The target is the YrdC-like domain of threonylcarbamoyl-AMP synthase from Bacillus subtilis, an enzyme involved in tRNA modification.

Target sequence: DPQIAQAAALLRENEVVAFPTETVYGLGANAKNTDAVKKIYEAKGRPSDNPLIVHIADISQLEDLTGPAPEKAKTLMKRFWPGALTLILPCKPDALSPRVTAGLETVAIRMPDHPLALALIRESGLPIAAPSANLSGKPSPTKAEHVAHDLDGRIAGIVDGGPTGIGVESTVLSCADDIPVLLRPGGI

Its site comprises one face of a helix (Lys72, Thr75, Leu76, Arg79 and Phe80), the strand residue Leu85, and the strands and loops from Ile166 to Pro185.

The starting design is a 63-residue minibinder: QPLDFAAIFNYGMSPEEAMELHDLLMELYPEFANNPKYKAMMDGMKEFIDSDEYKETYNELHQ

Folding the sequences together gives this model.
């Protein structure tokens, strides 16, 4: 898909691209590059110090980000990924921009259940940090035209996958400790 | 911080997926059965996931 190849090249050039997931459109940037991540906040019109969710397309990407995943987390991944579950896992030092982790020793990770999101992430070869693709204070977008209405002229591209299935963000579960912690979606 | 029911009730998971998550967490983490605070929380979560309210709200949001 030429759209995917073009968007992946933009992500590798540290530009920001909106893309669909099965929940909402996300606004993606190279999670390893601080300047790329800063462009997310610039496009949304409001700085945020909250951690961002990192999107991956293959479990093999985890080792470079988290080291070996805990066995219990692997079981959750097998059952729920790809899907609407975000896991918070230990983060290897220097694996990601501190703007993504907000200075924490953990990272929030999700494998989205959307073929275009997976293809984009895979083609880019990058972990992709992505909050919802809306202006701060606006509803989370479920259509490419919502993203265009809010953010056109502020981002380098939009992957148009049509309407997403739901307007509700993923469930977040921390597996960084012995007892898991369920965090509110959007409350990060 | 302990589990927060409000996050589970955001309806991002189907009733089937939410129940599977509940059951798997009970299997993976014995503390959820052995600590009365966590057990009460997990029982409440199960009861809500089983409710007609959860199913109906999920279906309305995913049409």
């Amino acid at each position: 898909d030429p759209q995917i190849a073009q968007a992946a090249a933009l992500l590798r050039e540290n530009e920001v691209v909106a893309f669909p997931t099965e929940t909402v459109y996300g606004l993606g940037a190279n999670a390893k590059n601080t300047d790329a991540v800063k462009k997310i906040y610039e496009a949304k019109g409001r700085p945020s110090d909250n951690p961002l969710i990192v999107h991956i397309a293959d479990i093999s990407q985890l080792e470079d980000l988290t080291g070996p995943a805990p066995e219990k987390a692997k079981t959750l991944m097998k059952r729920f990924w790809p899907g609407a579950l975000t896991l918070i896992l230990p983060c290897k030092p220097d694996a990601l921009s501190p703007r993504v982790t907000a200075g924490l020793e953990t990272v929030a990770i999700r494998m989205p259940d959307h073929p275009l999101a997976l293809a984009l992430i895979r083609e880019s070869g990058l972990p992709i940090a992505a909050p919802s693709a809306n202006l701060s204070g606006k509803p989370s977008p479920t259509k490419a035209e919502h993203v265009a209405h809010d953010l056109d002229g502020r981002i380098a591209g939009i992957v148009d996958g049509g309407p997403t299935g739901i307007g509700v963000e993923s469930t977040v579960l921390s597996c960084a400790d012995d007892i898991p912690v369920l965090l509110r979606p959007g409350g990060i | 911080q302990p589990l927060d029911f409000a996050a589970i009730f955001n309806y991002g998971m189907s009733p089937e997926e939410a129940m599977e998550l509940h059951d798997l967490l009970m299997e993976l983490y014995p503390e959820f059965a052995n600590n009365p605070k966590y057990k009460a929380m997990m029982d409440g979560m199960k009861e809500f996931i089983d409710s007609d309210e959860y199913k109906e709200t999920y279906n309305e949001l995913h049409q």

All structures and binding outcomes described here are predicted by computation, and none has been measured. Each candidate is made from the template, meaning the best design so far.

What happens with Q1L, at the binder's N-terminus? Predicted binding is about the same. Gln1 only grazes the target's Val181, and leucine finds no lasting partner. The pose shifts, adding backbone hydrogen bonds from binder Ala7 and Phe9 to target Gly186 but separating binder Leu24 from target Arg79. The replacement is not kept.

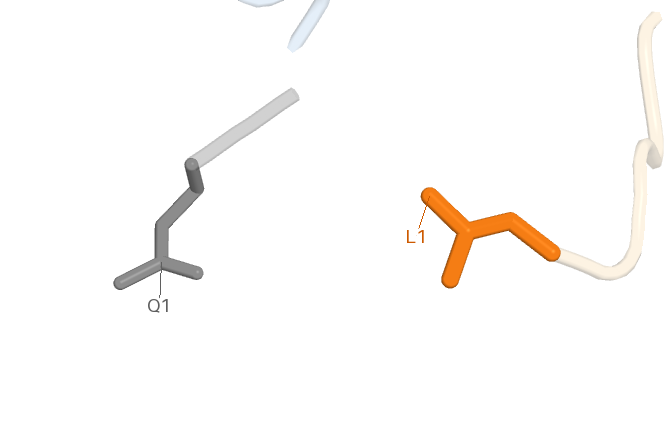
Q1L, with the old side chain gray and the new one orange; target residues, blue in close-ups, are too distant to appear here. Dashes in these pictures mark polar contacts in a single prediction; the text counts only contacts that most of the models share.

How does N10A, in the binder's N-terminal loop, fare? It performs on a par with the template in silico and is set aside. Asn10 rests against the target's Pro185, and trimming it to a methyl group has no evident cost. The candidate cannot be placed reliably, so the alanine's contacts are unknown.

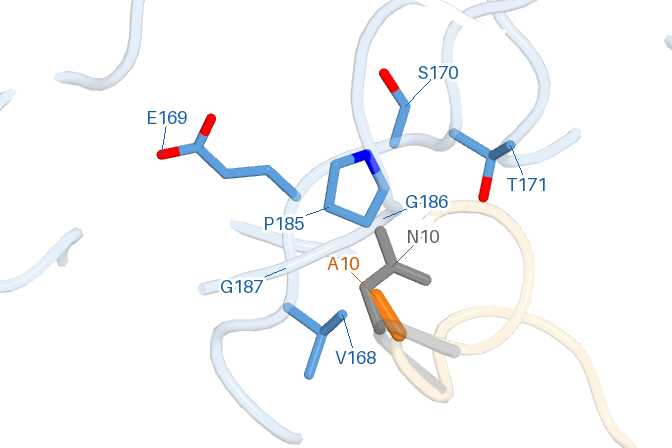
N10A, shown with target residues including Glu169, Ser170, Thr171 and Pro185.

What does E31F do in the loop after the binder's first helix? It is predicted to impair binding and is dropped. Glu31 lies against the target's Ile179, which might seem a natural partner for an aromatic ring. The position may prefer a charged or polar side chain, but there is no dependable pose to confirm that.

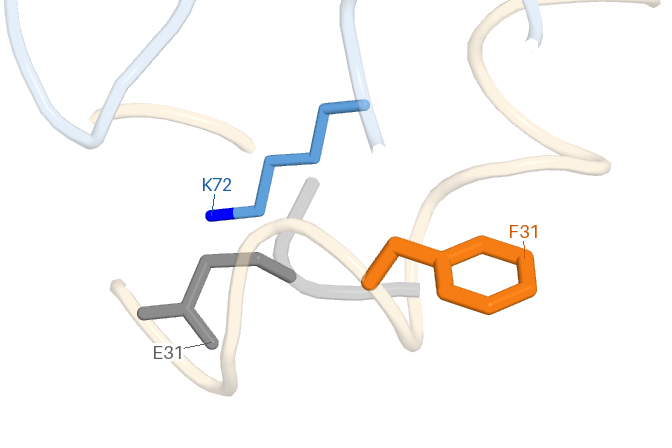
E31F, shown with the target's Lys72.

Does D4N, which removes a charge near the binder's N-terminus, make a difference? Predicted binding hardly moves, and the template stays. Asp4 just brushes the target's Arg184. In a shifted pose, asparagine meets target Val181 and forms a backbone hydrogen bond with target Leu182, as does binder Ala6. Binder Met13 loses target Phe80, however, which may offset the gains.

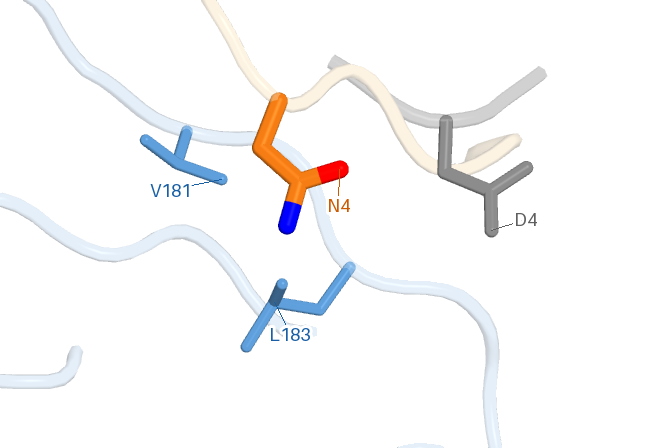
D4N, shown with the target's Val181 and Leu183.

What follows from Q1F, an aromatic ring at the binder's first position? The candidate is neither a better nor a poorer predicted binder and is not retained. Where glutamine skims the target's Val181, phenylalanine lies against its Asp177, Ile179 and Val181, and the pose shifts to add contacts at binder Leu3 and Ile8. Since leucine is also neutral here, this presumably mobile chain end seems to count for little.

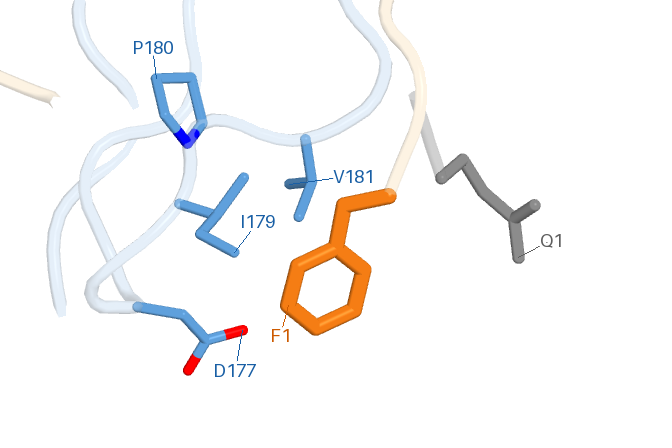
Q1F, shown with the target's Asp177, Ile179, Pro180 and Val181.

How does the binder respond to I8M in its N-terminal loop? The modelled interface improves, and this candidate becomes the template. Both side chains contact the target's Leu182, but the pose shifts so that binder Phe9 also reaches that leucine and makes a backbone hydrogen bond to target Thr171. Unbranched, flexible methionine may let the loop settle against the strands while preserving the hydrophobic contact.

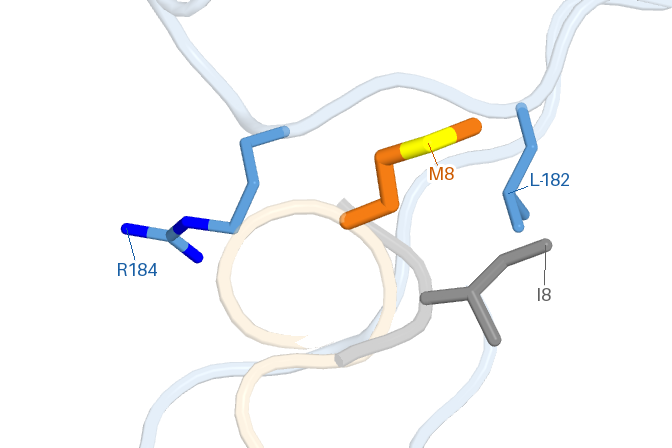
I8M, shown with the target's Leu182 and Arg184.

What is the effect of Y29F, just past the binder's first helix? Predicted binding is essentially unchanged, so tyrosine stays. Either ring sits against the target's Lys72 and Pro180, suggesting that the hydroxyl is dispensable. Elsewhere, binder Leu25 gains target Leu76, while binder Met8 and His62 lose target Leu182 and Ile166, respectively.

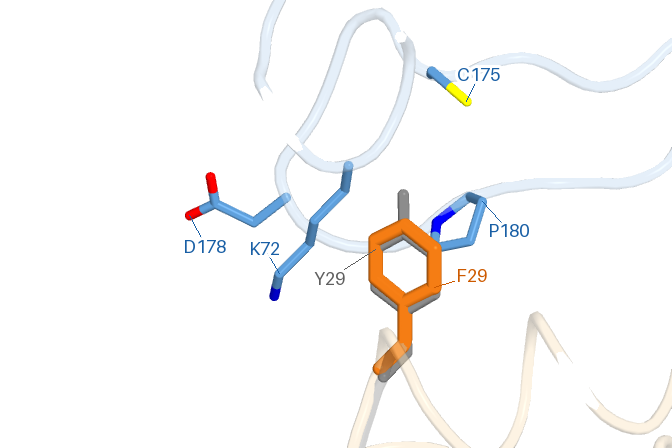
Y29F, shown with the target's Lys72, Cys175, Asp178 and Pro180.

What if M8Q and M13S enter the binder's N-terminal loop together? The candidate underperforms in silico, and both methionines stay. In the template, Met8 touches the target's Leu182, and Met13 its Phe80 and Leu85. Polar side chains would plausibly suit these hydrophobic partners less well, but no reliable pose emerges, and neither replacement can be blamed alone.

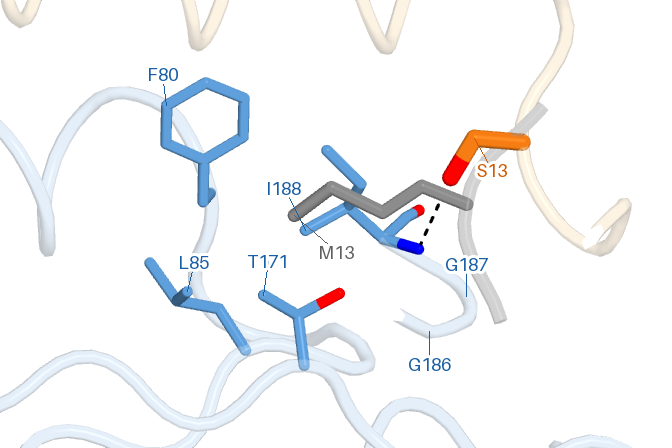
M13S, shown with target residues including Phe80, Leu85 and Thr171.

How does L25V turn out in the binder's first helix? It gives a poorer predicted binder and is discarded. Leucine and valine both only skim the target's Leu76, Leu173 and Pro180, and binder Asn10 even gains hydrogen bonds to target Ser170 and Thr171, so the contacts do not explain the result. Valine is shorter and less suited to helices, which may contribute.

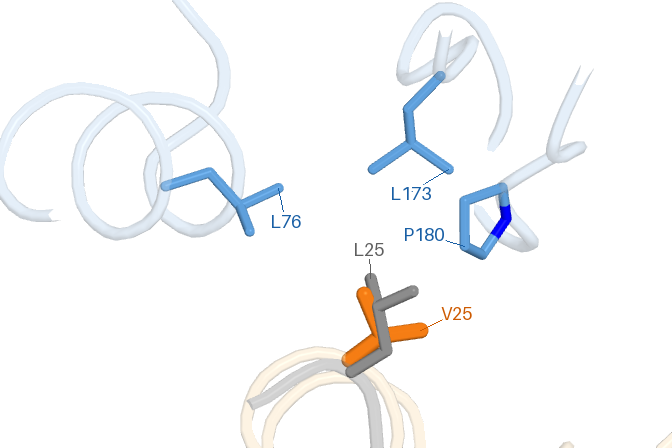
L25V, shown with the target's Leu76, Leu173 and Pro180.

What comes of H62Y in the binder's third helix? The modelled interface deteriorates sharply, and histidine is retained. His62 leans on the target's loop residue Ile166, whereas the tyrosine candidate has no trustworthy pose. The larger ring may fit poorly there, although the cause remains uncertain.

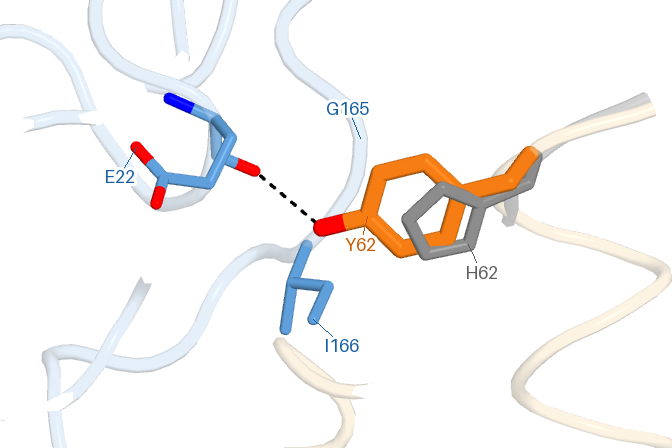
H62Y, shown with the target's Glu22, Gly165 and Ile166.

What do F9M and F32K, in separate binder loops, do in combination? The candidate outperforms the template by a wide margin in silico and takes its place. Met9 preserves Phe9's backbone hydrogen bond to target Thr171 and its contact with target Leu182. Phe32 lies on the target's Ile179 and Pro180, whereas Lys32 reaches its Asp178 and forms a salt bridge. Binder Met8 also gains target Leu183 and Arg184, and binder Leu25 gains target Leu76. The charge pair is an appealing explanation, but this candidate alone cannot separate the replacements.

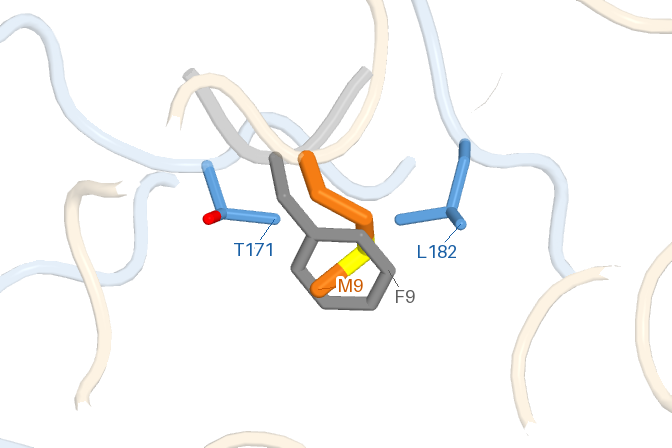
F9M, shown with the target's Thr171 and Leu182.

What happens when K32F restores the binder's phenylalanine while Met9 remains? The result is a far poorer predicted binder, so lysine stays. The ring touches the target's Pro180, but the salt bridge to its Asp178 disappears, and binder Met9 loses target Thr171 and Leu182. This isolates position 32: lysine matters greatly in this template, probably because it complements the acidic target loop.

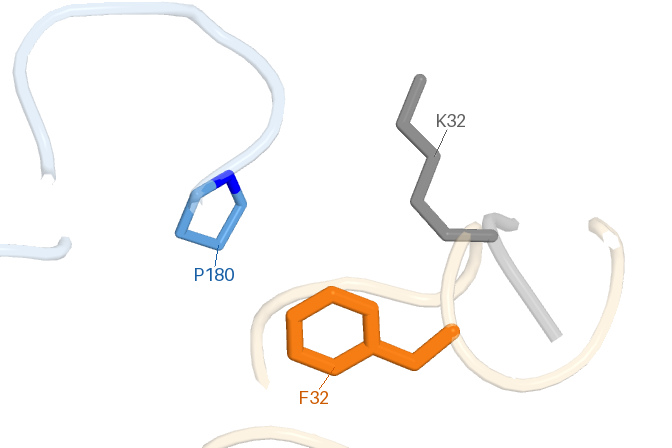
K32F, shown with the target's Pro180.

Does E20D, which shortens an acidic side chain in the binder's first helix, change anything? The candidate is level with the template in silico and is not adopted. Aspartate, like glutamate, forms a salt bridge with the target's Arg79 and touches its Phe80, so either length appears adequate. Binder Met9 loses target Leu182 without a clear penalty.

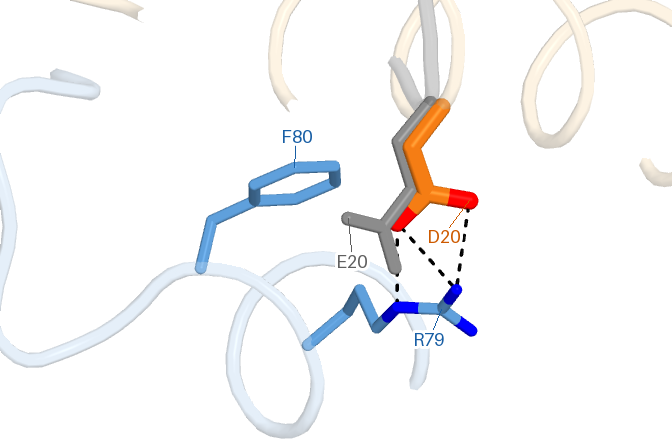
E20D, shown with the target's Arg79 and Phe80.

What about Q63Y, at the binder's C-terminus? Expected binding stays much the same, and glutamine is kept. Neither side chain makes persistent contact with the target, so the ring presumably has nothing to engage.

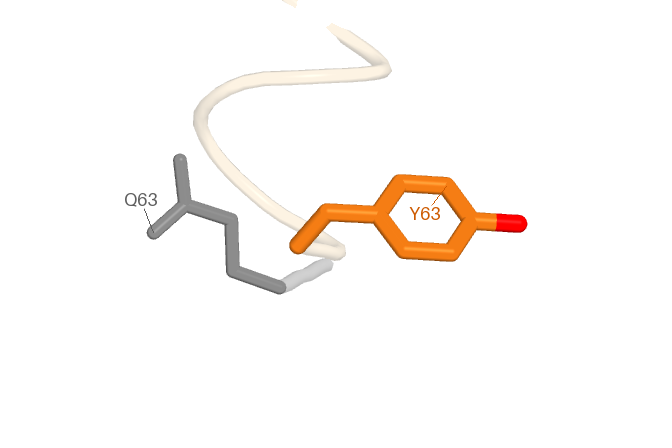
Q63Y, with no target residue near enough to be drawn.

How does N10P affect the binder's N-terminal loop? It is predicted to improve binding and joins the template. Asn10 hydrogen-bonds to the backbone of the target's Glu169, while proline instead nestles against its Ser170 and Thr171. The backbone hydrogen bond from binder Met9 to target Thr171 is lost too. Because alanine is neutral here, albeit in an earlier template, the benefit may come from proline's ring packing or stiffening the loop rather than from removing asparagine.

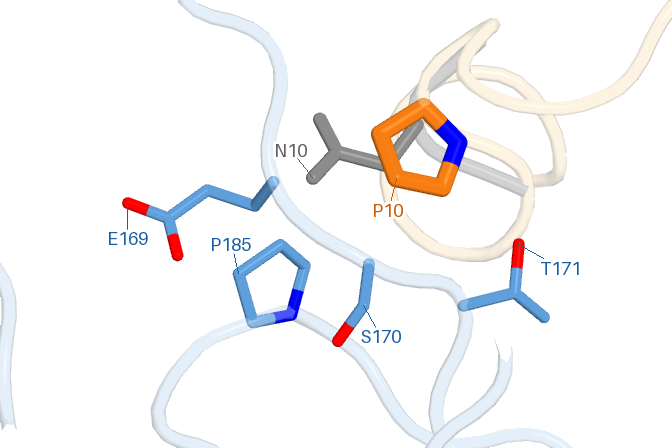
N10P, shown with the target's Glu169, Ser170, Thr171 and Pro185.

What does A7L bring to the same binder loop? It is predicted to impair binding severely and is rejected. Ala7 scarcely reaches the target's Arg184 and Pro185, whereas leucine contacts its Leu182 and makes backbone hydrogen bonds with its Leu182 and Arg184. However, binder Leu3 moves against target Asp177 and Asp178, binder Lys32 loses its salt bridge, and binder Met9 loses target Leu182. The local gains seem to displace more valuable interactions.

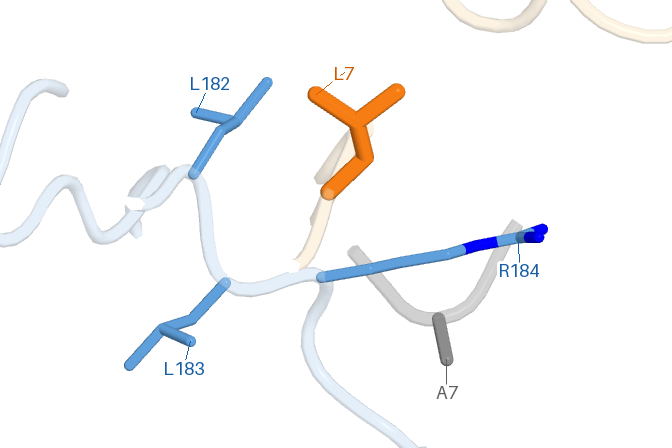
A7L, shown with the target's Leu182, Leu183 and Arg184.

The best design overall carries I8M, F9M, N10P and F32K. It is a far better predicted binder than the starting design, and its interface is modelled with confidence.

Final sequence: QPLDFAAMMPYGMSPEEAMELHDLLMELYPEKANNPKYKAMMDGMKEFIDSDEYKETYNELHQ

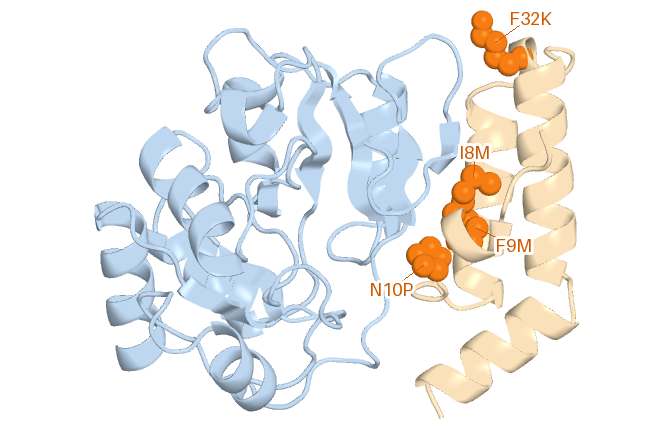
The whole final complex, with the target pale blue, the binder pale orange and the side chains that differ from the start as orange spheres.

For this target, the predictions favor a broad hydrophobic contact with a well-placed positive charge. The clearest preference is for lysine at binder position 32, opposite the target's Asp178. In the binder's N-terminal loop, they favor flexible methionine at position 8 against target Leu182 to Arg184, and proline at position 10 against target Ser170 and Thr171. Binder Met9 and Met13 cover target Leu182 and Leu85, though their separate contributions are unresolved.

The binder's Glu20, Leu21, Leu24, Leu25 and Leu28 line the target helix, while its Tyr38, Met41 and Met45 cover target Ile179 to Leu182. Most of these are supported by modelled contacts alone, but leucine is preferred to valine at position 25, and either acidic residue serves at 20. Likewise, tyrosine or phenylalanine serves at binder position 29, and the replacements tried at the chain ends make little difference.

The predictions argue against phenylalanine at binder position 31 or 32, tyrosine in place of His62, polar residues at 8 and 13 together, and leucine at 7. They favor preserving the salt bridge to the target's Asp178 over adding contacts at its expense.